The starting design was a 92-residue helical minibinder, modelled against a phasin domain-containing protein from Gammaproteobacteria.

Target sequence: MENQIIDQLTAATSKSYETMKDLGDINTSALRKITDLQFNFITKNVESGIEQANSLNSKKDAKDIFASSAEFVSDYNEKIIDFTSQTVEILNQSRDEATSLFEKAIATKAAPAKKPAKAKAKTAKPAARKAARKAA

Starting design: SPLTPAERSFAEDVINRLRASGLKSKDAKRVLRLFEKAVESNNSSDFVKALAVLIEKARDDPDLLSILGGAGPSLVAYIARIAESALEKEHN

Here is the predicted structure of the unmutated complex.
Amino acid sequence: MENQIIDQLTAATSKSYETMKDLGDINTSALRKITDLQFNFITKNVESGIEQANSLNSKKDAKDIFASSAEFVSDYNEKIIDFTSQTVEILNQSRDEATSLFEKAIATKAAPAKKPAKAKAKTAKPAARKAARKAA
Amino acid sequence: SPLTPAERSFAEDVINRLRASGLKSKDAKRVLRLFEKAVESNNSSDFVKALAVLIEKARDDPDLLSILGGAGPSLVAYIARIAESALEKEHN
């Protein structure tokens, strides 16, 4: 009796710790992905920007300078949209993973804690069915 | 070969941002000295070296990444001003 209660408490504590660790891993993975994305975005844009500005120094025709510069700014805006979209995708995936993990942890905790009656209530599906019949 | 106008503008922007940041780390101080040398020597090769070190150190230093992240949009704004100036020249 006492050993069984101690074992159940130890298992519940271990499960809670494991769930918190898994949530932490999801967050750490998302931060790493976003950090890598940010580094690549910033460094590529700086390098291409310097290259573009240097290439403009050799141009003499104002029409060519305007066209090249406008295209670069337009491409830069597209890269911002892509960077933003990829960041949102990482955050959405991490949110979905965390939600799924939390739902599993709640369901597992509820099932052992309620020990007999409701888990046995595979017959409680007939209770939902009974409720439907009563309502009719 | 001498610094291009874009290289000089970027180097001066980075120097200003680094000085404003408080220069907490050895890496930040090293990067500052490299950009200062590039400006003082008016040497594009020194600028390329300074930029390469900044990018390398920014991989693991969020303060240096923040410096690059601030200087990048300023460079795009600089290019946009070149386009604006070219358009104004077309109109006389």

The binder lay along a helical, largely nonpolar surface of the target, with its own fourth helix supplying most of the contacts. At one end, binder Ile55, Arg59, Leu65 and Leu68 covered the region of target Phe39, Ile42, Thr43 and Val46. In the middle, binder Phe10, Phe47, Leu75 and Ile79 gathered around target Val46, Gly49, Ile50 and Ala53. At the other end, binder Ala86, Leu87 and Glu90 reached target Ala62, Ile65 and Phe66.

All structures were computed, and so was every verdict on whether binding rose, fell or held; nothing was measured. Each new design was built on, and compared with, the highest-ranked sequence up to that point, called the template.

The first design combined Phe10→Leu, Val76→Trp and Ala83→Leu, and was predicted to bind far worse. In the template, Phe10 rested against target Val46 and Ile50, Val76 met target Tyr76, and Ala83 only grazed target Phe66 and Ser69. The variant could not be placed reliably on the target. Lost aromatic surface or crowding by the two larger side chains could have been responsible.

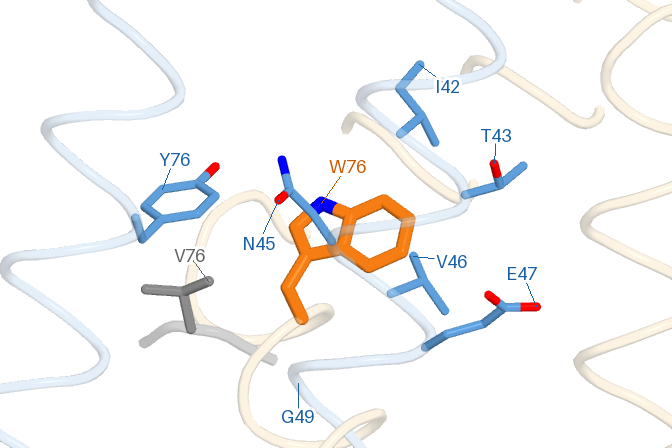
Val76→Trp overlaid on the template's pose near target Asn45, Val46 and Tyr76, with the old side chain gray, the new one orange and target residues blue. In every panel, a dashed line is a polar contact in that particular model; some don't hold up in repeat predictions, and the text doesn't count them.

Glu90→Lys, on its own, was predicted to impair binding severely. The glutamate had leaned on target Ala62, close to the like charge of target Asp61, so a positive residue might have seemed a natural fit. Yet the lysine only brushed those two residues and formed no salt bridge. The contacts did not account for so large a drop.

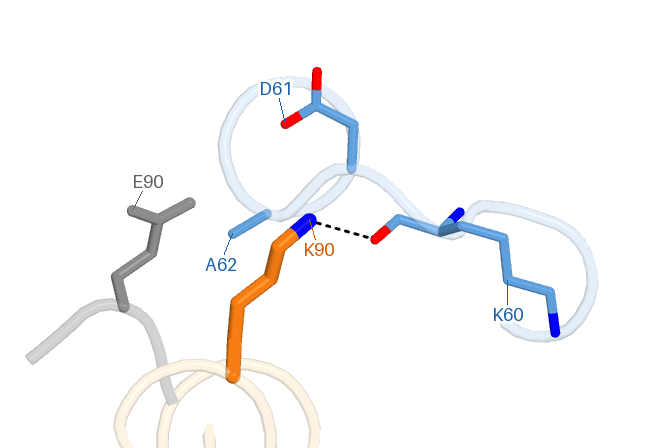
Glu90→Lys beside target Lys60, Asp61 and Ala62, with the template overlaid on the new pose.

With Leu68→Ile, the modelled interface deteriorated sharply. Leu68 had sat against target Val46, whereas the isoleucine variant had no dependable placement. The two residues are equally large and similarly hydrophobic, but isoleucine branches nearer the backbone, which suggested that shape mattered here.

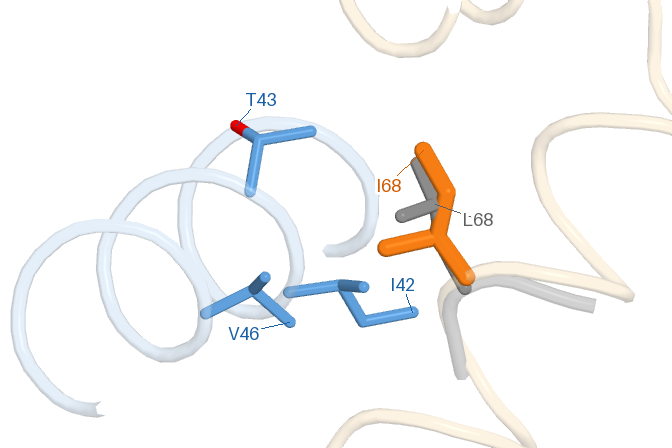
Leu68→Ile with target Ile42, Thr43 and Val46.

A design carrying Glu7→Asn, Ala58→Phe and Glu90→Val ranked much lower. Glu7 had been at the fringe of target Ile50 and Asn54, Ala58 at the fringe of target Phe39, and Glu90 against target Ala62. The new complex was too uncertain to show whether the phenylalanine could reach Phe39, or which mutation did the harm.

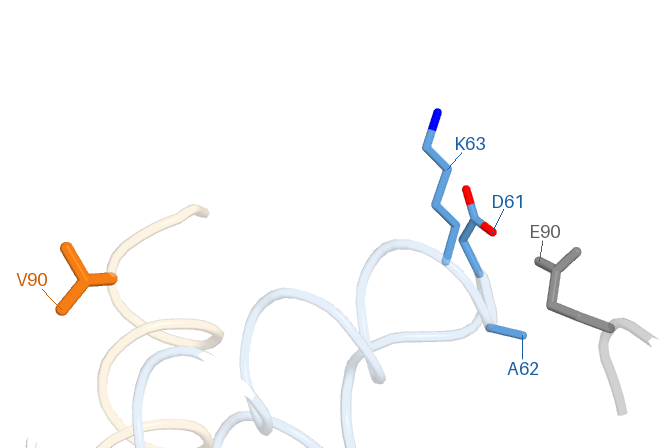
Glu90→Val overlaid on the template's pose beside target Asp61, Ala62 and Lys63.

The predicted effect of Leu68→Ser was strongly negative. A small hydroxyl-bearing residue replaced the hydrocarbon that had covered target Val46, and no trustworthy binding arrangement emerged. Serine probably lacked both the reach and the nonpolar surface to do the leucine's job.

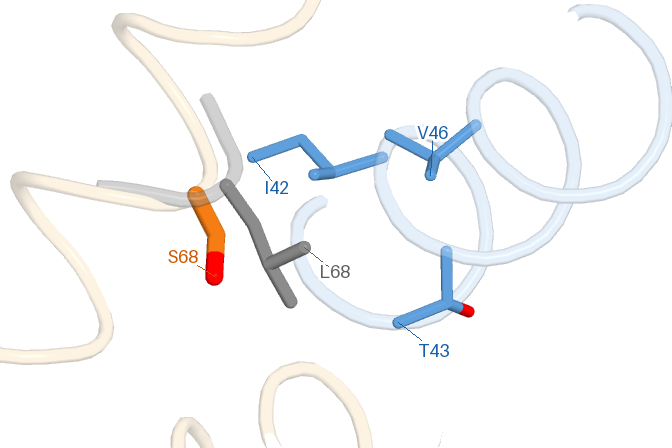
Leu68→Ser overlaid on the template's pose near target Ile42, Thr43 and Val46.

Val76→Asp was also predicted to bind far worse. The valine had offered a nonpolar surface to the ring of target Tyr76, and with aspartate the binder's position became uncertain. A carboxylate is costly to withdraw from water and is a poor helix former, and either property could have contributed.

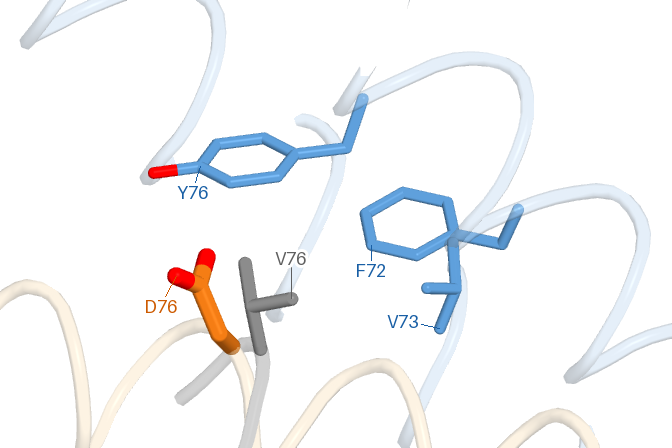
Val76→Asp overlaid on the template's pose near target Phe72, Val73 and Tyr76.

Ala83→Pro with Ala86→Ile left predicted binding about the same. Proline made firmer contact with target Phe66 and Ser69 than alanine had, and the backbone of binder Ile79 gained a hydrogen bond to Ser69. Ile86 kept target Ile65 but lost Ala62, while binder Glu90 gave up both its contact with Ala62 and its closeness to Asp61. Gains and losses may have cancelled, and the template was retained.

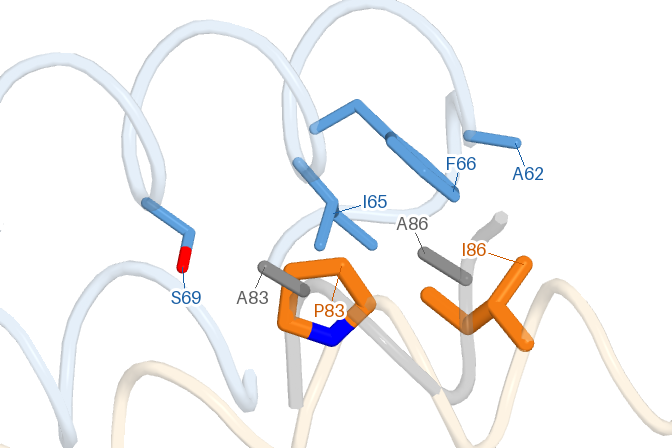
Ala83→Pro and Ala86→Ile with target Ala62, Ile65, Phe66 and Ser69.

Phe47→Met, Arg59→Ala and Leu65→Gln together were predicted to impair binding greatly. Binder Phe47 had touched target Ile50, Arg59 had lain against target Phe39, and Leu65 had spanned target Phe39 and Ile42. The variant yielded no reliable complex. Shortening one partner of Phe39 and making another polar plausibly weakened that patch, although no mutation was tested separately.

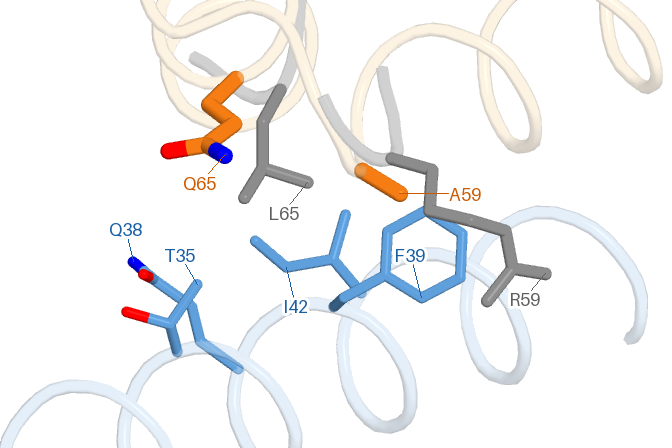
Arg59→Ala and Leu65→Gln overlaid on the template's pose near target Gln38, Phe39 and Ile42.

The pair Leu87→Ile and Glu90→Trp ranked lower. Isoleucine preserved the contact with target Phe66, and tryptophan settled against target Lys63 and Phe66 in place of Ala62. The like-charge pairing with target Asp61 was gone, and binder Glu7 even gained a hydrogen bond to target Asn54. These apparently favorable contacts left the decline unexplained.

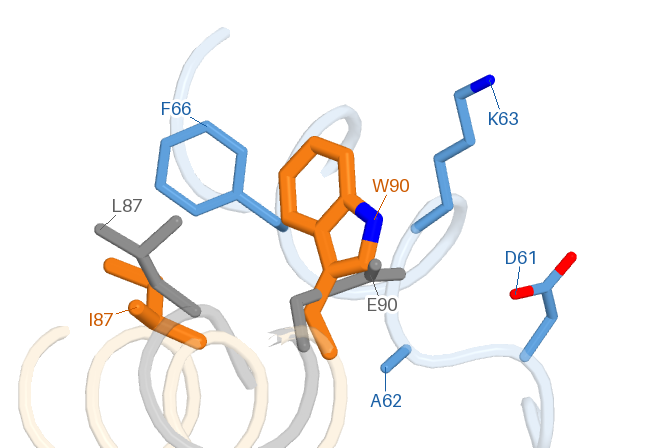
Leu87→Ile and Glu90→Trp with target Asp61, Ala62, Lys63 and Phe66.

Leu51→Lys with Ala86→Ser was predicted to improve binding. Leu51 had only skimmed target Val46 and Ile50, and the lysine made similarly light contact with target Glu47 and Ile50. Ser86 touched target Ala62 and Ile65 just as alanine had. A positive charge near Glu47 was a plausible source of the gain, but no salt bridge was yet seen and the two mutations were not separated. This design became the template.

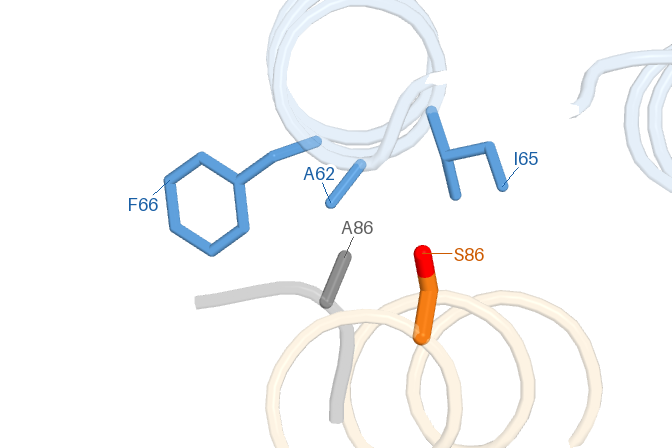
Ala86→Ser with target Ala62, Ile65 and Phe66.

On that background, Phe10→Tyr, Arg59→Ala and Leu65→Ile made the modelled interface deteriorate greatly. Phe10 had covered target Val46 and Ile50, Arg59 had met target Phe39, and Leu65 had touched target Gln38, Phe39 and Ile42. The variant's placement was unreliable. Losing the arginine was shared with an earlier low-ranking design, but the added hydroxyl or the altered branching could equally have mattered.

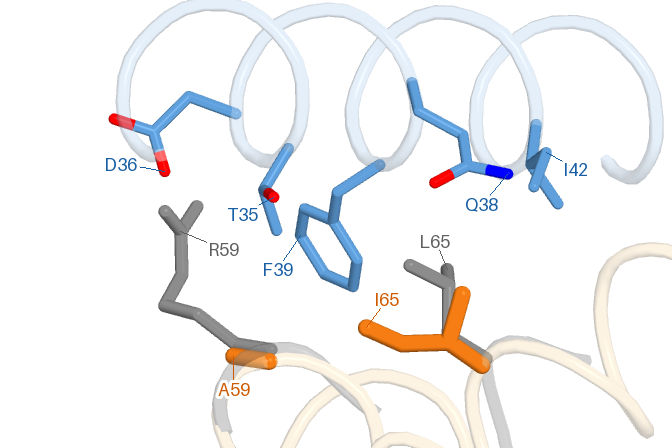
Arg59→Ala and Leu65→Ile with target Gln38, Phe39 and Ile42.

For Leu68→Gly, the predicted effect was strongly negative. Glycine removed the side chain that met target Val46 and may have loosened the helix, and no credible complex was obtained. Taken with isoleucine and serine, this suggested that the site needed leucine's particular reach and shape as well as its hydrophobicity.

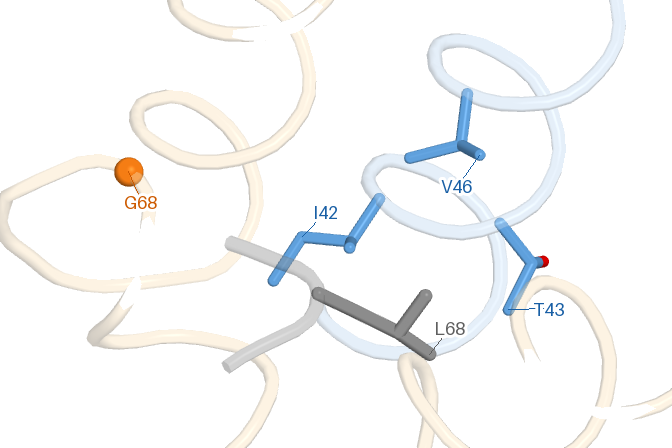
Leu68→Gly overlaid on the template's pose near target Ile42, Thr43 and Val46.

The single mutation Pro73→Gln was predicted to bind better. Proline had just reached target Tyr76, and glutamine made only glancing contact with Tyr76 and target Asn45. The clearer changes lay elsewhere: the backbone of binder Gly72 formed a hydrogen bond to Asn45, and binder Lys51 closed against target Glu47. Removing proline's ring may have let the fourth helix settle more favorably. Gln73 was carried forward in the new template.

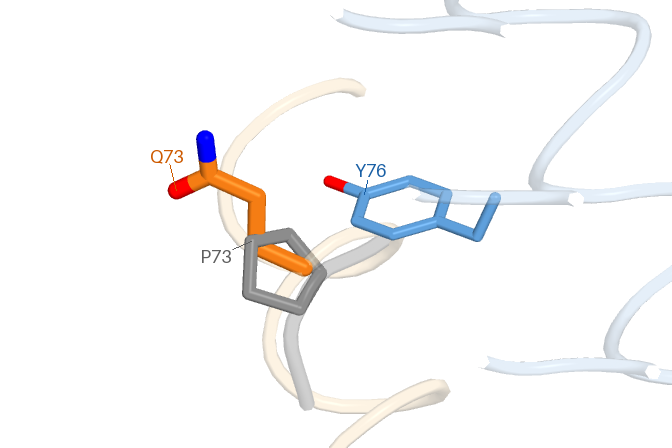
Pro73→Gln beside target Tyr76.

Leu75→Tyr, Ile79→Asp and Ser86→Trp together produced no clear change in predicted binding. Tyr75 kept target Gly49 and Ile50, lost Val46 and reached Ala53 and Phe72. Asp79 gave up target Gly49 and Ala53 but hydrogen-bonded to Gln52, and Trp86 exchanged target Ala62 and Ile65 for Lys63 and Phe66. Binder residues 82 and 83 gained contacts, while Thr4, Lys51 and Tyr78 lost some. The interface seemed to have been redistributed without net benefit, so the template stayed.

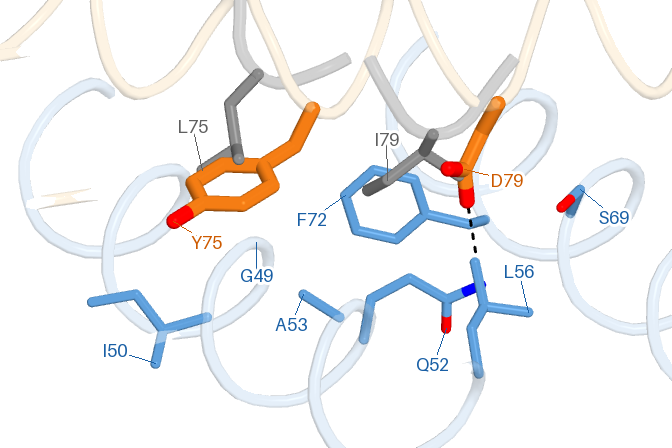
Leu75→Tyr and Ile79→Asp with target Gly49, Ile50, Gln52, Ala53, Ser69 and Phe72.

With Gly72→Gln, Ala80→Gln and Ala83→His, the modelled interface improved. Gly72 had offered only its backbone hydrogen bond, whereas glutamine laid a side chain across target Ile42, Asn45 and Val46. Position 80, previously without a consistent partner, now lightly touched target Val73 and Tyr76. Ala83 had rested on target Phe66 alone, but histidine also reached Ser69, Ala70 and Val73, and hydrogen-bonded to Ser69.

Binder Tyr78 gained a hydrogen bond to target Asn57, although Ile79 lost touch with target Ala53 and Ser69. Larger side chains with polar groups appeared to suit these underfilled patches of mixed polarity, but no single mutation could be credited. All three entered the template.

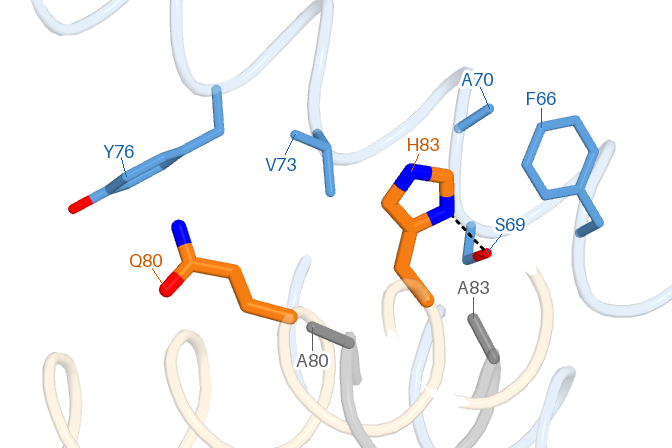
Ala80→Gln and Ala83→His with target Phe66, Ser69, Ala70, Val73 and Tyr76.

Lys51→His with Leu75→His ranked far lower. In the template, Lys51 by now formed a salt bridge with target Glu47, and the mostly uncharged histidine met target Val46 instead. Leu75 had covered target Val46, Gly49 and Ile50, but His75 kept only Gly49. Binder Tyr78 also lost its contacts with target Ala53 and Asn57. Giving up both a charge pair and central nonpolar coverage was a likely cause, and neither mutation was kept.

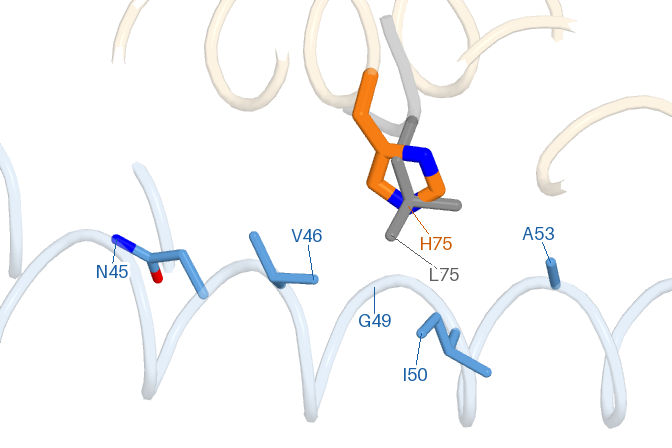
Leu75→His with target Asn45, Val46, Gly49, Ile50 and Ala53.

The best design overall therefore carried Leu51→Lys, Gly72→Gln, Pro73→Gln, Ala80→Gln, Ala83→His and Ala86→Ser. It was predicted to bind far better than the starting design, with a confidently modelled interface.

Final design: SPLTPAERSFAEDVINRLRASGLKSKDAKRVLRLFEKAVESNNSSDFVKAKAVLIEKARDDPDLLSILGGAQQSLVAYIQRIHESSLEKEHN

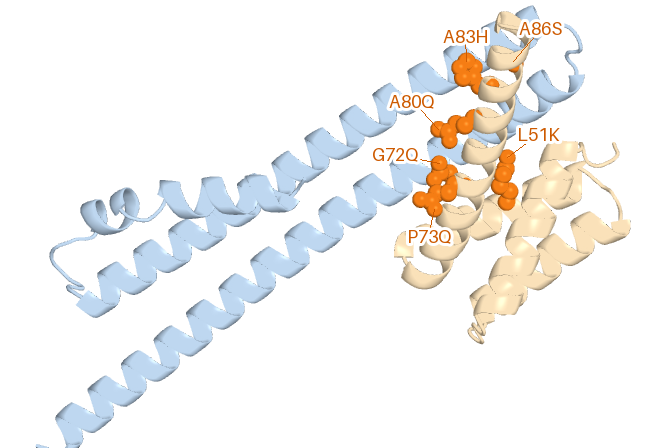
The whole final complex, with the target pale blue, the binder pale orange and the side chains that differ from the start as orange spheres.

Against this target, the predictions favored an intact nonpolar core. The clearest needs were binder Leu68 against target Ile42 and Val46, and a nonpolar residue such as binder Val76 against target Tyr76. Binder Phe10, Phe47 and Leu75 around target Ile50, and Arg59 and Leu65 at target Phe39, also appeared worth keeping, though they were changed only in combinations and a design with Tyr75 held level.

Around that core, the predictions favored polar side chains matched to their neighbors: lysine at binder position 51 facing target Glu47, glutamine at 72 across target Asn45, and histidine at 83 by target Ser69. They also preferred glutamine to proline at 73, while position 86 accommodated several sizes. The changes to avoid were shrinking or reshaping Leu68, putting aspartate at 76, replacing Lys51 and Leu75 together with histidine, and reversing the charge of Glu90, which in the final model hydrogen-bonded to the backbone of target Lys63.